Designing a helical minibinder for a Chitinophagaceae cysteine hydrolase

The target is a cysteine hydrolase family protein from Chitinophagaceae, and the chain shown may be just one domain of it.

Target sequence: MDNECIVIIDPQKDFTSIHGSYARRHEGISQILDAKANINKLLTQIDKNRFVIVSSNYSINQFAGGLSICIPGTEGHEIDINANTSFTYVSKKEHSCFSSFEFLHYLNTNHIHKLVLCGFLAEYCVMGTATDALRNGYTVSLLEDCIGTGDDVQERKNKSLSELKKLGAAVVSHEDYLNYLYTNPSLHR

The starting binder, a minibinder of 63 residues: MTIRENHLEDLAEFFDEVPDRYRAIRRSGLSEEEKARKEAELFEEIDAAIVLLRSLARQMAAE

Co-folded model of the target and the binder:
Amino acid sequence: MDNECIVIIDPQKDFTSIHGSYARRHEGISQILDAKANINKLLTQIDKNRFVIVSSNYSINQFAGGLSICIPGTEGHEIDINANTSFTYVSKKEHSCFSSFEFLHYLNTNHIHKLVLCGFLAEYCVMGTATDALRNGYTVSLLEDCIGTGDDVQERKNKSLSELKKLGAAVVSHEDYLNYLYTNPSLHR
Amino acid sequence: MTIRENHLEDLAEFFDEVPDRYRAIRRSGLSEEEKARKEAELFEEIDAAIVLLRSLARQMAAE
Repeated sequence: MDNECIVIIDPQKDFTSIHGSYARRHEGISQILDAKANINKLLTQIDKNRFVIVSSNYSINQFAGGLSICIPGTEGHEIDINANTSFTYVSKKEHSCFSSFEFLHYLNTNHIHKLVLCGFLAEYCVMGTATDALRNGYTVSLLEDCIGTGDDVQERKNKSLSELKKLGAAVVSHEDYLNYLYTNPSLHR
Repeated sequence: MTIRENHLEDLAEFFDEVPDRYRAIRRSGLSEEEKARKEAELFEEIDAAIVLLRSLARQMAAE
């Protein structure tokens, strides 16, 4: 039996709040806000043990262009979805979740072979994670309406999802995924 | 390569890099505070890598 988990990548205020560092550098985050709302819907309808929430712990000078984002100890680092302390949290310091031994340990100990990816940003952390997952032999599904990037760079999201589909990832909506789970109840166990 | 084999390769690559990463921190022009922070981060990565390695080893021994 293939175990799967739903990976929520970087649901942090710097990406998801109009007051965060990402919104200050882009012409709107309405698509990110819609993706966040859909993630929160998943959290109300799927058992909490099916999720792993991945947060980034970035350094001040980590990215070119002087971008400071998701710095531990700042408000922008805080989780910005409706998940309490009973959910599973892991951290990473690079774009791909596969850079985190904590994440790999979670996948290994839970015998995970399928990843369902949500989160931010489509062309960075999500793209890198999905690419690494496929390279490492995982089955990947992308919930396209739970994945976000800036309103002014939606073509980057479209390109990233198209390339991932060519590499073998499935691309579906959160509603299609929920219907799949409800018609396959053994996957809830 | 299997998923487990890929994780073992990632661990091997990481441990091969550790001495050079530590030396780079020590040889940098960073403040002592920044060096201490980077060293702590490296040791946190080492600890997490060891946890994964032990978990993989236990699973293999049980097979």

The site centers on a helical stretch of the target bearing Phe101, Leu104, His105 and Asn108, flanked by loops that supply His113, Asn136, Gly137 and Tyr138. The binder's first helix reaches both the loops and this stretch, while its second helix lies against the stretch.

All structures and binding effects here are computed estimates, and none has been tested by experiment. Each candidate is built on, and compared with, the best design so far, called the incumbent. Substitutions always refer to the binder, and the residues they touch belong to the target.

Candidate 1. What does His7Glu do? In the first helix, His7 rests against Leu104 and hydrogen-bonds to Tyr138. Result: predicted affinity falls sharply. The binder adopts a different pose, in which Glu7 lies against Tyr124 and makes a backbone hydrogen bond with it. The starting design apparently depends on the histidine's contacts to stay in place.

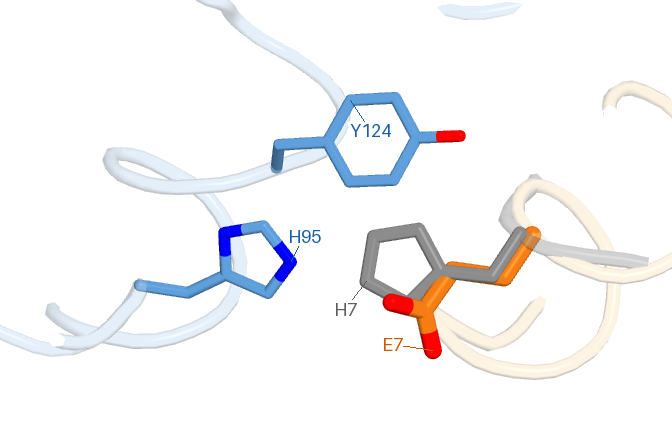
His7Glu near target His95 and Tyr124, with the old binder laid onto the new pose, the old side chain in gray, the new one in orange and target residues in blue. Each close-up shows one of several predicted models, with close polar atoms joined by dashes; the text follows the consensus of the predictions, so the two can differ.

Candidate 2. How does Leu11Phe/Val51Ile/Leu52Gln fare? Leu11, in the first helix, touches Phe101. In the second, Val51 touches His105, and Leu52 sits on Leu104 and His105. Result: the candidate is predicted to bind far more weakly, and no reliable pose emerges. A polar amide at 52 may suit this largely nonpolar patch poorly, although crowding by the two larger side chains could also contribute.

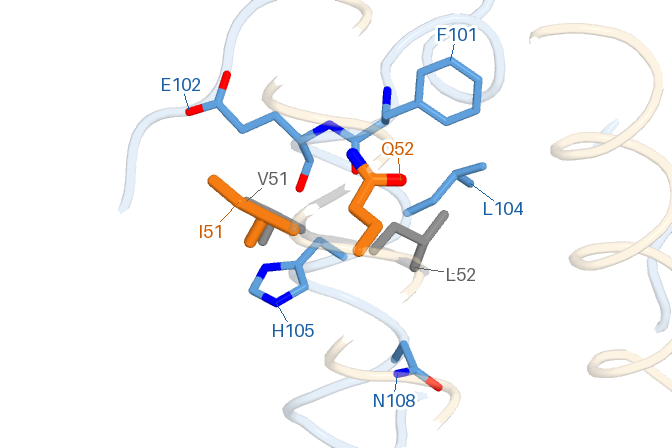
Leu52Gln and Val51Ile laid onto the earlier design's pose, with target Phe101, Glu102, Leu104, His105 and Asn108.

Candidate 3. What follows from Ile3Pro/Ala48Ile? Ile3, at the start of the first helix, nestles against His113, Gly137 and Tyr138. Ala48, in the second, only grazes Phe101 and Glu102. Result: the pair is computed to be highly unfavorable, leaving the binder's position uncertain. Proline has less reach than isoleucine and no backbone NH, which may matter against the loops, but its effect cannot be separated from the added bulk at 48.

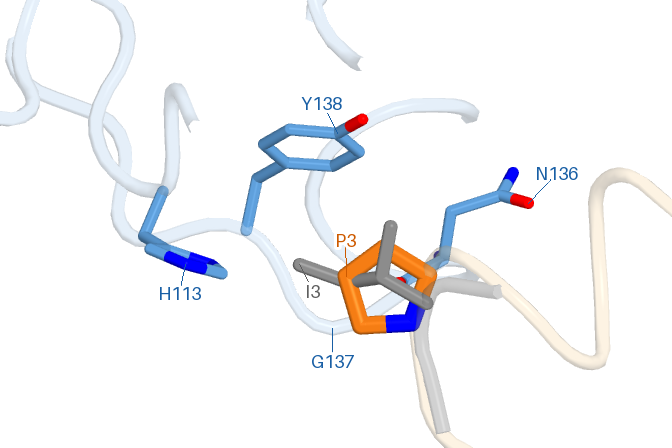
Ile3Pro beside target His113, Asn136, Gly137 and Tyr138.

Candidate 4. What about Leu11Tyr/Leu52Asp/Ser55Ile? The leucines cover Phe101, Leu104 and His105 between them, and Ser55, in the second helix, hydrogen-bonds to Asn108. Result: the set is predicted to destabilize the complex severely, and no dependable pose is found. Burying aspartate against a leucine is usually costly, and isoleucine cannot supply serine's hydrogen bond. Either could contribute, as could the larger residue at 11.

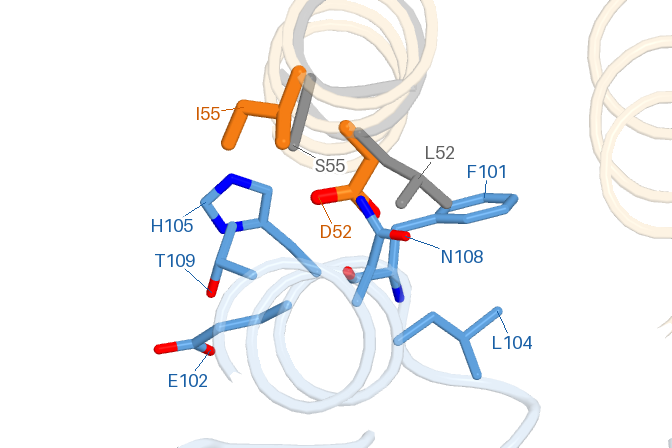
Leu52Asp and Ser55Ile laid onto the earlier design's pose, with target Phe101, Glu102, Leu104, His105, Asn108 and Thr109.

Candidate 5. What happens when hydrophobic residues change shape, as in Ile3Leu/Leu52Val/Leu56Phe? Ile3 meets the loops, Leu52 meets Leu104 and His105, and Leu56, further along the second helix, leans on Asn108. Result: predicted affinity falls steeply, with no trustworthy placement of the binder. All three positions remain nonpolar, so fit seems to matter as well as hydrophobicity, though the position responsible is unknown.

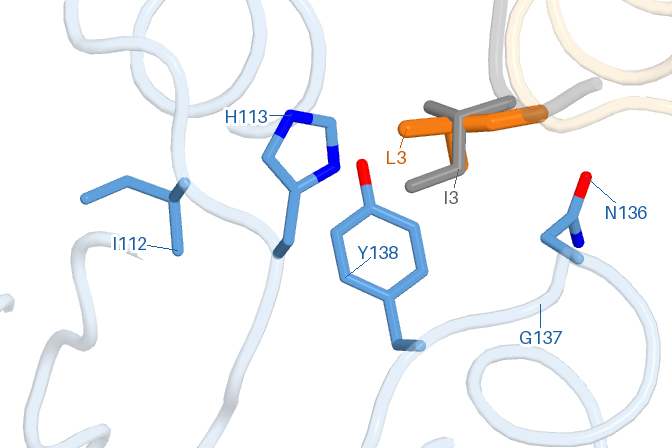
Ile3Leu beside target Ile112, His113, Asn136, Gly137 and Tyr138.

Candidate 6. What is the effect of Asn6Phe? In the first helix, Asn6 lies against Asn136 and hydrogen-bonds to its backbone. Result: this candidate is predicted to bind more weakly. Phe6 still touches Asn136, but it loses the hydrogen bond and finds no new partner. In this setting, the ring seems to gain too little to repay that loss.

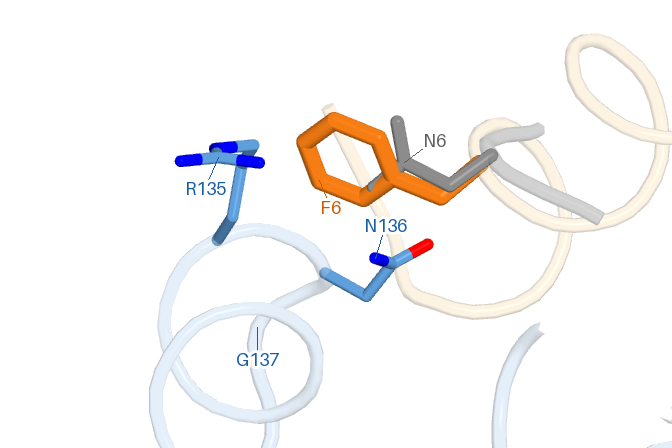
Asn6Phe with target Arg135, Asn136 and Gly137.

Candidate 7. How do the charges of Ile3Arg/Ala48Asp affect the complex? Ile3 rests on His113, Gly137 and Tyr138, while Ala48 brushes Phe101 and Glu102. Result: the pair is predicted to be very damaging. Arg3 keeps contact with His113 and Tyr138 and hydrogen-bonds to the Gly137 backbone, but Asp48 lands close to the negatively charged Glu102. Elsewhere, Leu52 reaches Phe101, Leu56 leaves Asn108, and the hydrogen bond from Asn6 shifts off the backbone of Asn136 to its side chain. Repulsion at 48 is a plausible cause, though it is not tested alone.

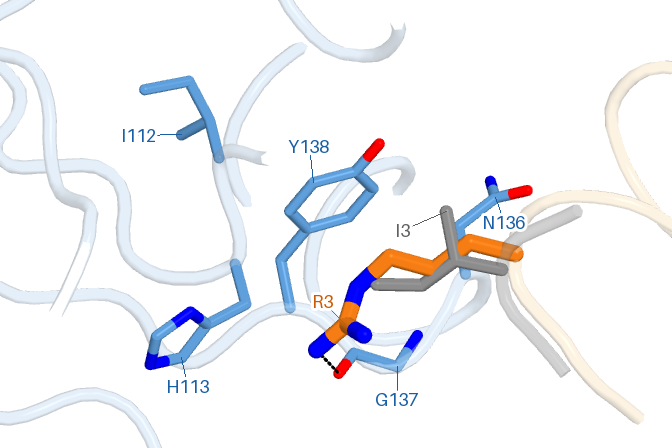
Ile3Arg beside target Ile112, His113, Asn136, Gly137 and Tyr138.

Candidate 8. What comes of Phe14Tyr/Glu45Leu? Phe14, in the first helix, sits against Phe101, which Glu45 in the second only skims. Result: the change is computed to be strongly unfavorable, and the pose is left unresolved. The added hydroxyl may fit badly, or the acid at 45 may be missed, but the contacts do not settle this.

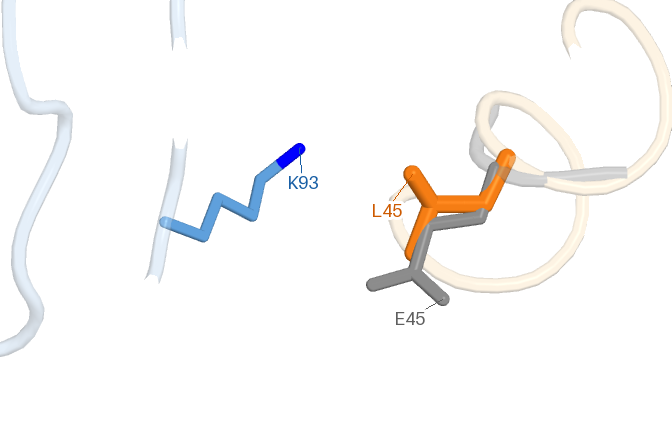
Glu45Leu laid onto the earlier design's pose, with target Lys93.

Candidate 9. Where does His7Phe/Ala48Leu/Leu56Thr lead? His7 touches Leu104 and bonds to Tyr138, Ala48 is at the fringe of Phe101 and Glu102, and Leu56 touches Asn108. Result: predicted affinity falls a long way. Phe7 lies on Leu104 and Asn108 but loses the Tyr138 hydrogen bond, and Leu48 hardly reaches Phe101. Thr56 now hydrogen-bonds to Asn108 and Ser55 to His105, while Glu45 meets Phe101. New contacts evidently do not guarantee a predicted gain. As in candidate 1, the lost link to Tyr138 may matter.

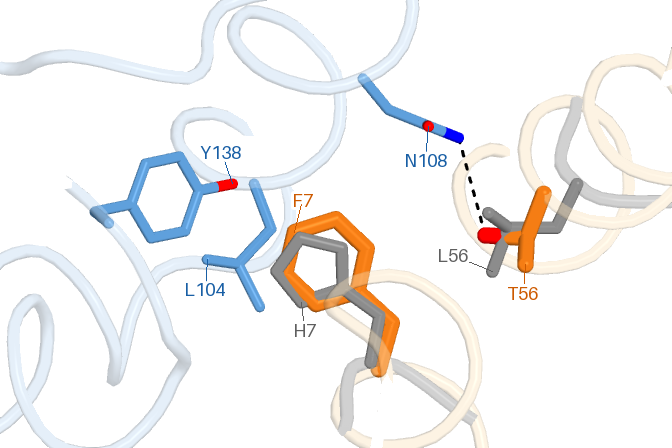
His7Phe and Leu56Thr with target Leu104, Asn108 and Tyr138.

Candidate 10. What does Asp10Lys/Glu41Asp bring? Asp10, in the first helix, makes only glancing contact with Phe101, Leu104 and Asn136. Glu41, in the second, just reaches the loop residue Lys93. Result: the pair is predicted to be advantageous, and this candidate becomes the incumbent. Lys10 settles against Phe98 and Leu104, and Asp41 forms a salt bridge with Lys93. Lysine's long hydrocarbon stem probably suits these nonpolar neighbors better than a short carboxylate does, but either substitution could account for the gain.

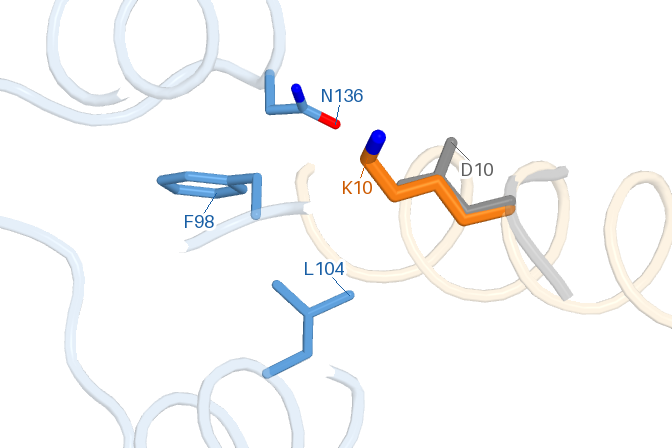
Asp10Lys with target Phe98, Leu104 and Asn136.

Candidate 11. How does the new incumbent respond to Ile3Phe/Asp41Thr? Ile3 occupies its place by the loops, and Asp41 pairs with Lys93. Result: the pair is predicted to destabilize the complex. Phe3 keeps the same partners as isoleucine, while Thr41 touches Lys93 without a salt bridge. His7 gains contact with Asn108 and Leu56 loses it. The missing charge pair is a reasonable explanation, though the ring at 3 may share the cost.

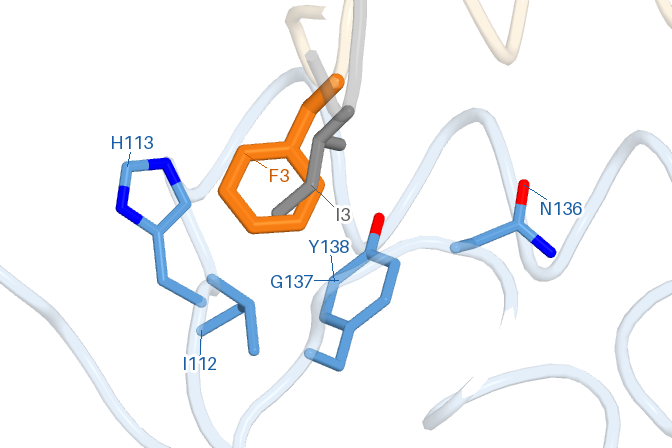
Ile3Phe beside target Ile112, His113, Asn136, Gly137 and Tyr138.

Candidate 12. What does Asn6Phe do with Lys10 and Asp41 present? Asn6 still touches Asn136 and hydrogen-bonds to its backbone. Result: predicted affinity rises, making this the incumbent. The ring now lies against Phe98 and Tyr138 as well as Asn136. His7 reaches Asn108, Leu52 reaches Phe101, and Glu45 takes over the Lys93 salt bridge from Asp41. The contrast with candidate 6 suggests that the earlier substitutions seat the binder so that the ring can find aromatic neighbors, which repay the lost hydrogen bond.

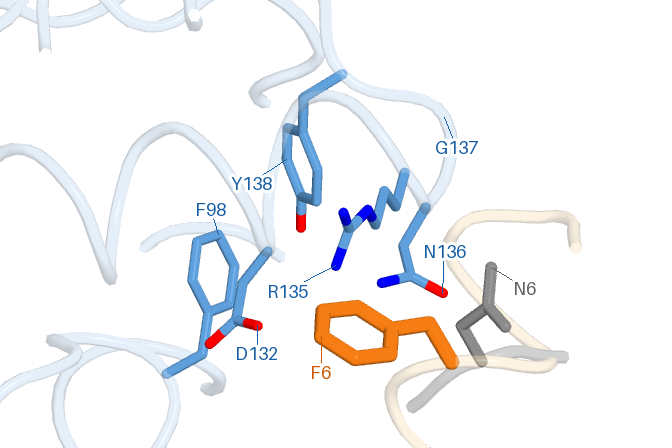
Asn6Phe with target Phe98, Asp132, Arg135, Asn136, Gly137 and Tyr138.

Candidate 13. What difference does Ala48His make? Ala48 now has just a light touch on Phe101. Result: the substitution is predicted to be tolerated, with essentially no change, so the incumbent keeps its alanine. His48 rests against Glu102. This position seems to have room for a larger residue, although the added contact brings no evident benefit.

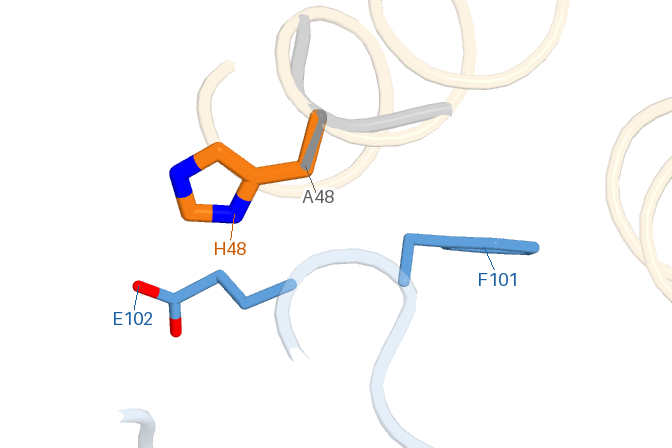
Ala48His with target Phe101 and Glu102.

Candidate 14. What is the outcome of Phe6Leu/Asp41Glu? Phe6 lies among Phe98, Asn136 and Tyr138, and Asp41 now only brushes Lys93. Result: the candidate is predicted to bind much more weakly. Leu6 retains only Asn136, and Glu41 lies against Lys93. Ile3 also loses His113 and Gly137, and His7 loses Asn108. Leucine probably cannot span the aromatic residues as the ring does, loosening this end of the helix, though the change at 41 may contribute.

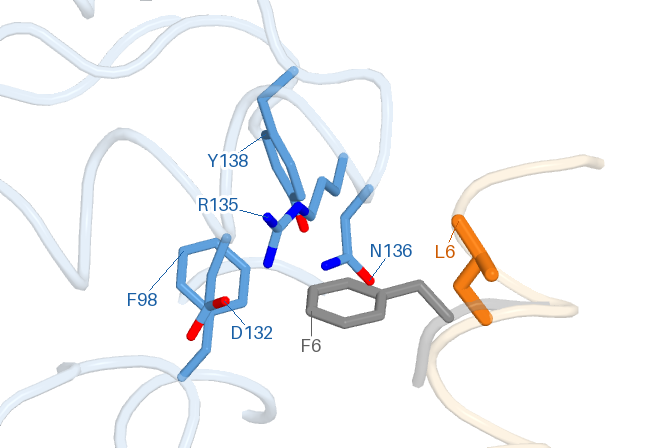
Phe6Leu with target Phe98, Asp132, Arg135, Asn136 and Tyr138.

Candidate 15. How does Lys10Leu/Leu52Met compare? In the incumbent, Lys10 touches Leu104, while Leu52 spans Phe101, Leu104, His105 and Asn108. Result: the pair is computed to be unfavorable. Leu10 keeps Leu104, but Met52 loses Phe101 while holding its other partners, and His7 slips away from Asn108. Flexible methionine may fill the space less well than leucine, and the loss of lysine's reach or charge may also count.

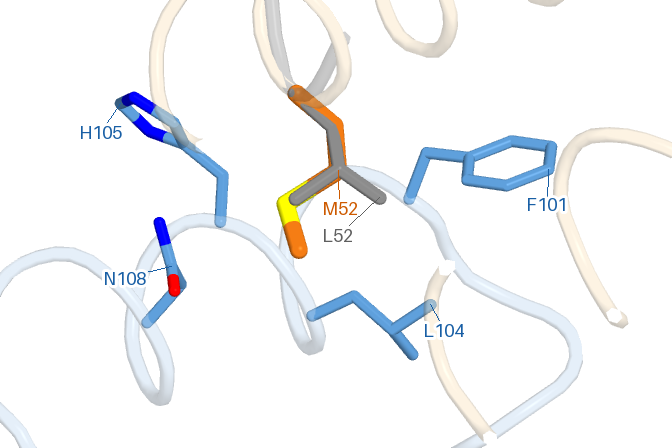
Leu52Met with target Phe101, Leu104, His105 and Asn108.

Candidate 16. What does His7Glu/Glu9Asp/Val51Ala produce? His7 touches Leu104 and Asn108 and hydrogen-bonds to Tyr138. Glu9, in the first helix, has no lasting target contact, and Val51 rests on His105. Result: this candidate is predicted to bind more tightly and replaces the incumbent. Glu7 hydrogen-bonds to Asn108, Ala51 still meets His105, and Asp9 remains unengaged. Backbone-to-backbone hydrogen bonds also appear, from the binder's Met1 to Arg135 and Gly137 and from its Ile3 to Asn136. Unlike in candidate 1, the binder holds its site with Glu7, perhaps because Phe6 and Lys10 now anchor the helix. No single substitution can be credited with the gain.

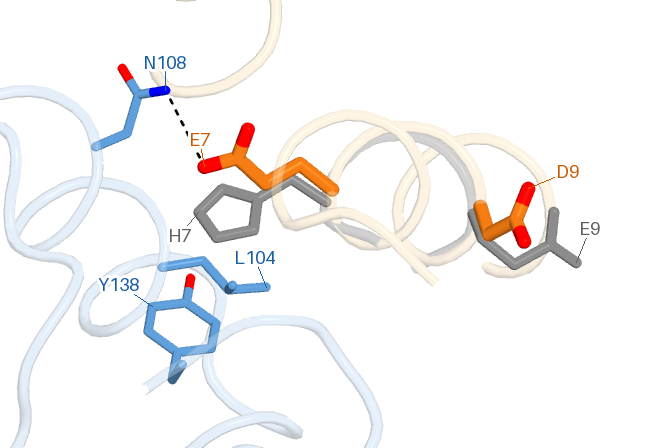
His7Glu and Glu9Asp with target Leu104, Asn108 and Tyr138.

Candidate 16 is the best design overall, carrying Asn6Phe/His7Glu/Glu9Asp/Asp10Lys/Glu41Asp/Val51Ala. It is predicted to bind far more tightly than the starting design, and its interface is modeled with confidence.

Final sequence: MTIREFELDKLAEFFDEVPDRYRAIRRSGLSEEEKARKEADLFEEIDAAIALLRSLARQMAAE

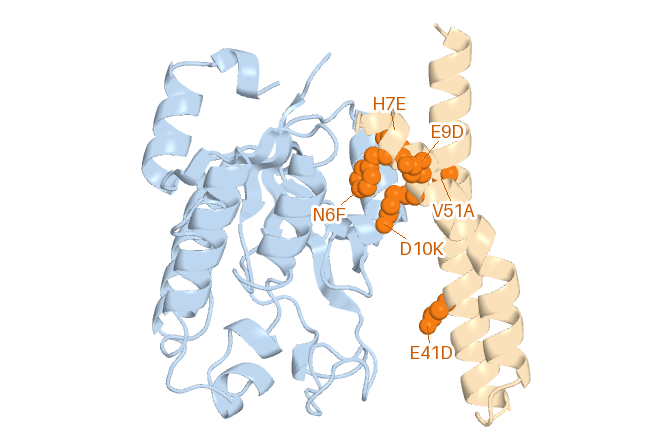
The whole final complex, with the target in pale blue, the binder in pale orange and side chains that differ from the start as orange spheres.

What, then, does this target want from a binder? The predictions favor a nonpolar center, with the binder's Leu11, Phe14, Ala48 and Ala49 around target Phe101, and its Leu52 spanning Phe101, Leu104, His105 and Asn108. Alanine at 51 suffices against His105. At the loops, they favor isoleucine at 3, backbone hydrogen bonds from the binder's N-terminus, and an aromatic ring at 6, provided it can reach target Phe98 and Tyr138. Lysine suits position 10, where in the final model it lies on Phe101 and Leu104 and hydrogen-bonds to the Phe98 backbone. Polar partners complete the interface: the binder's Glu7, Ser55 and Gln59 hydrogen-bond to target Asn108, and its Glu45 pairs with target Lys93.

The predictions argue against an acid at 48 beside target Glu102, and against replacing the binder's Ile3 or Leu52, although each of these is tried only alongside other changes. They also caution against removing the hydrogen bonds of Asn6 or His7 before the first helix has other support, since the same substitution can be unfavorable in one design and belong to a better one later.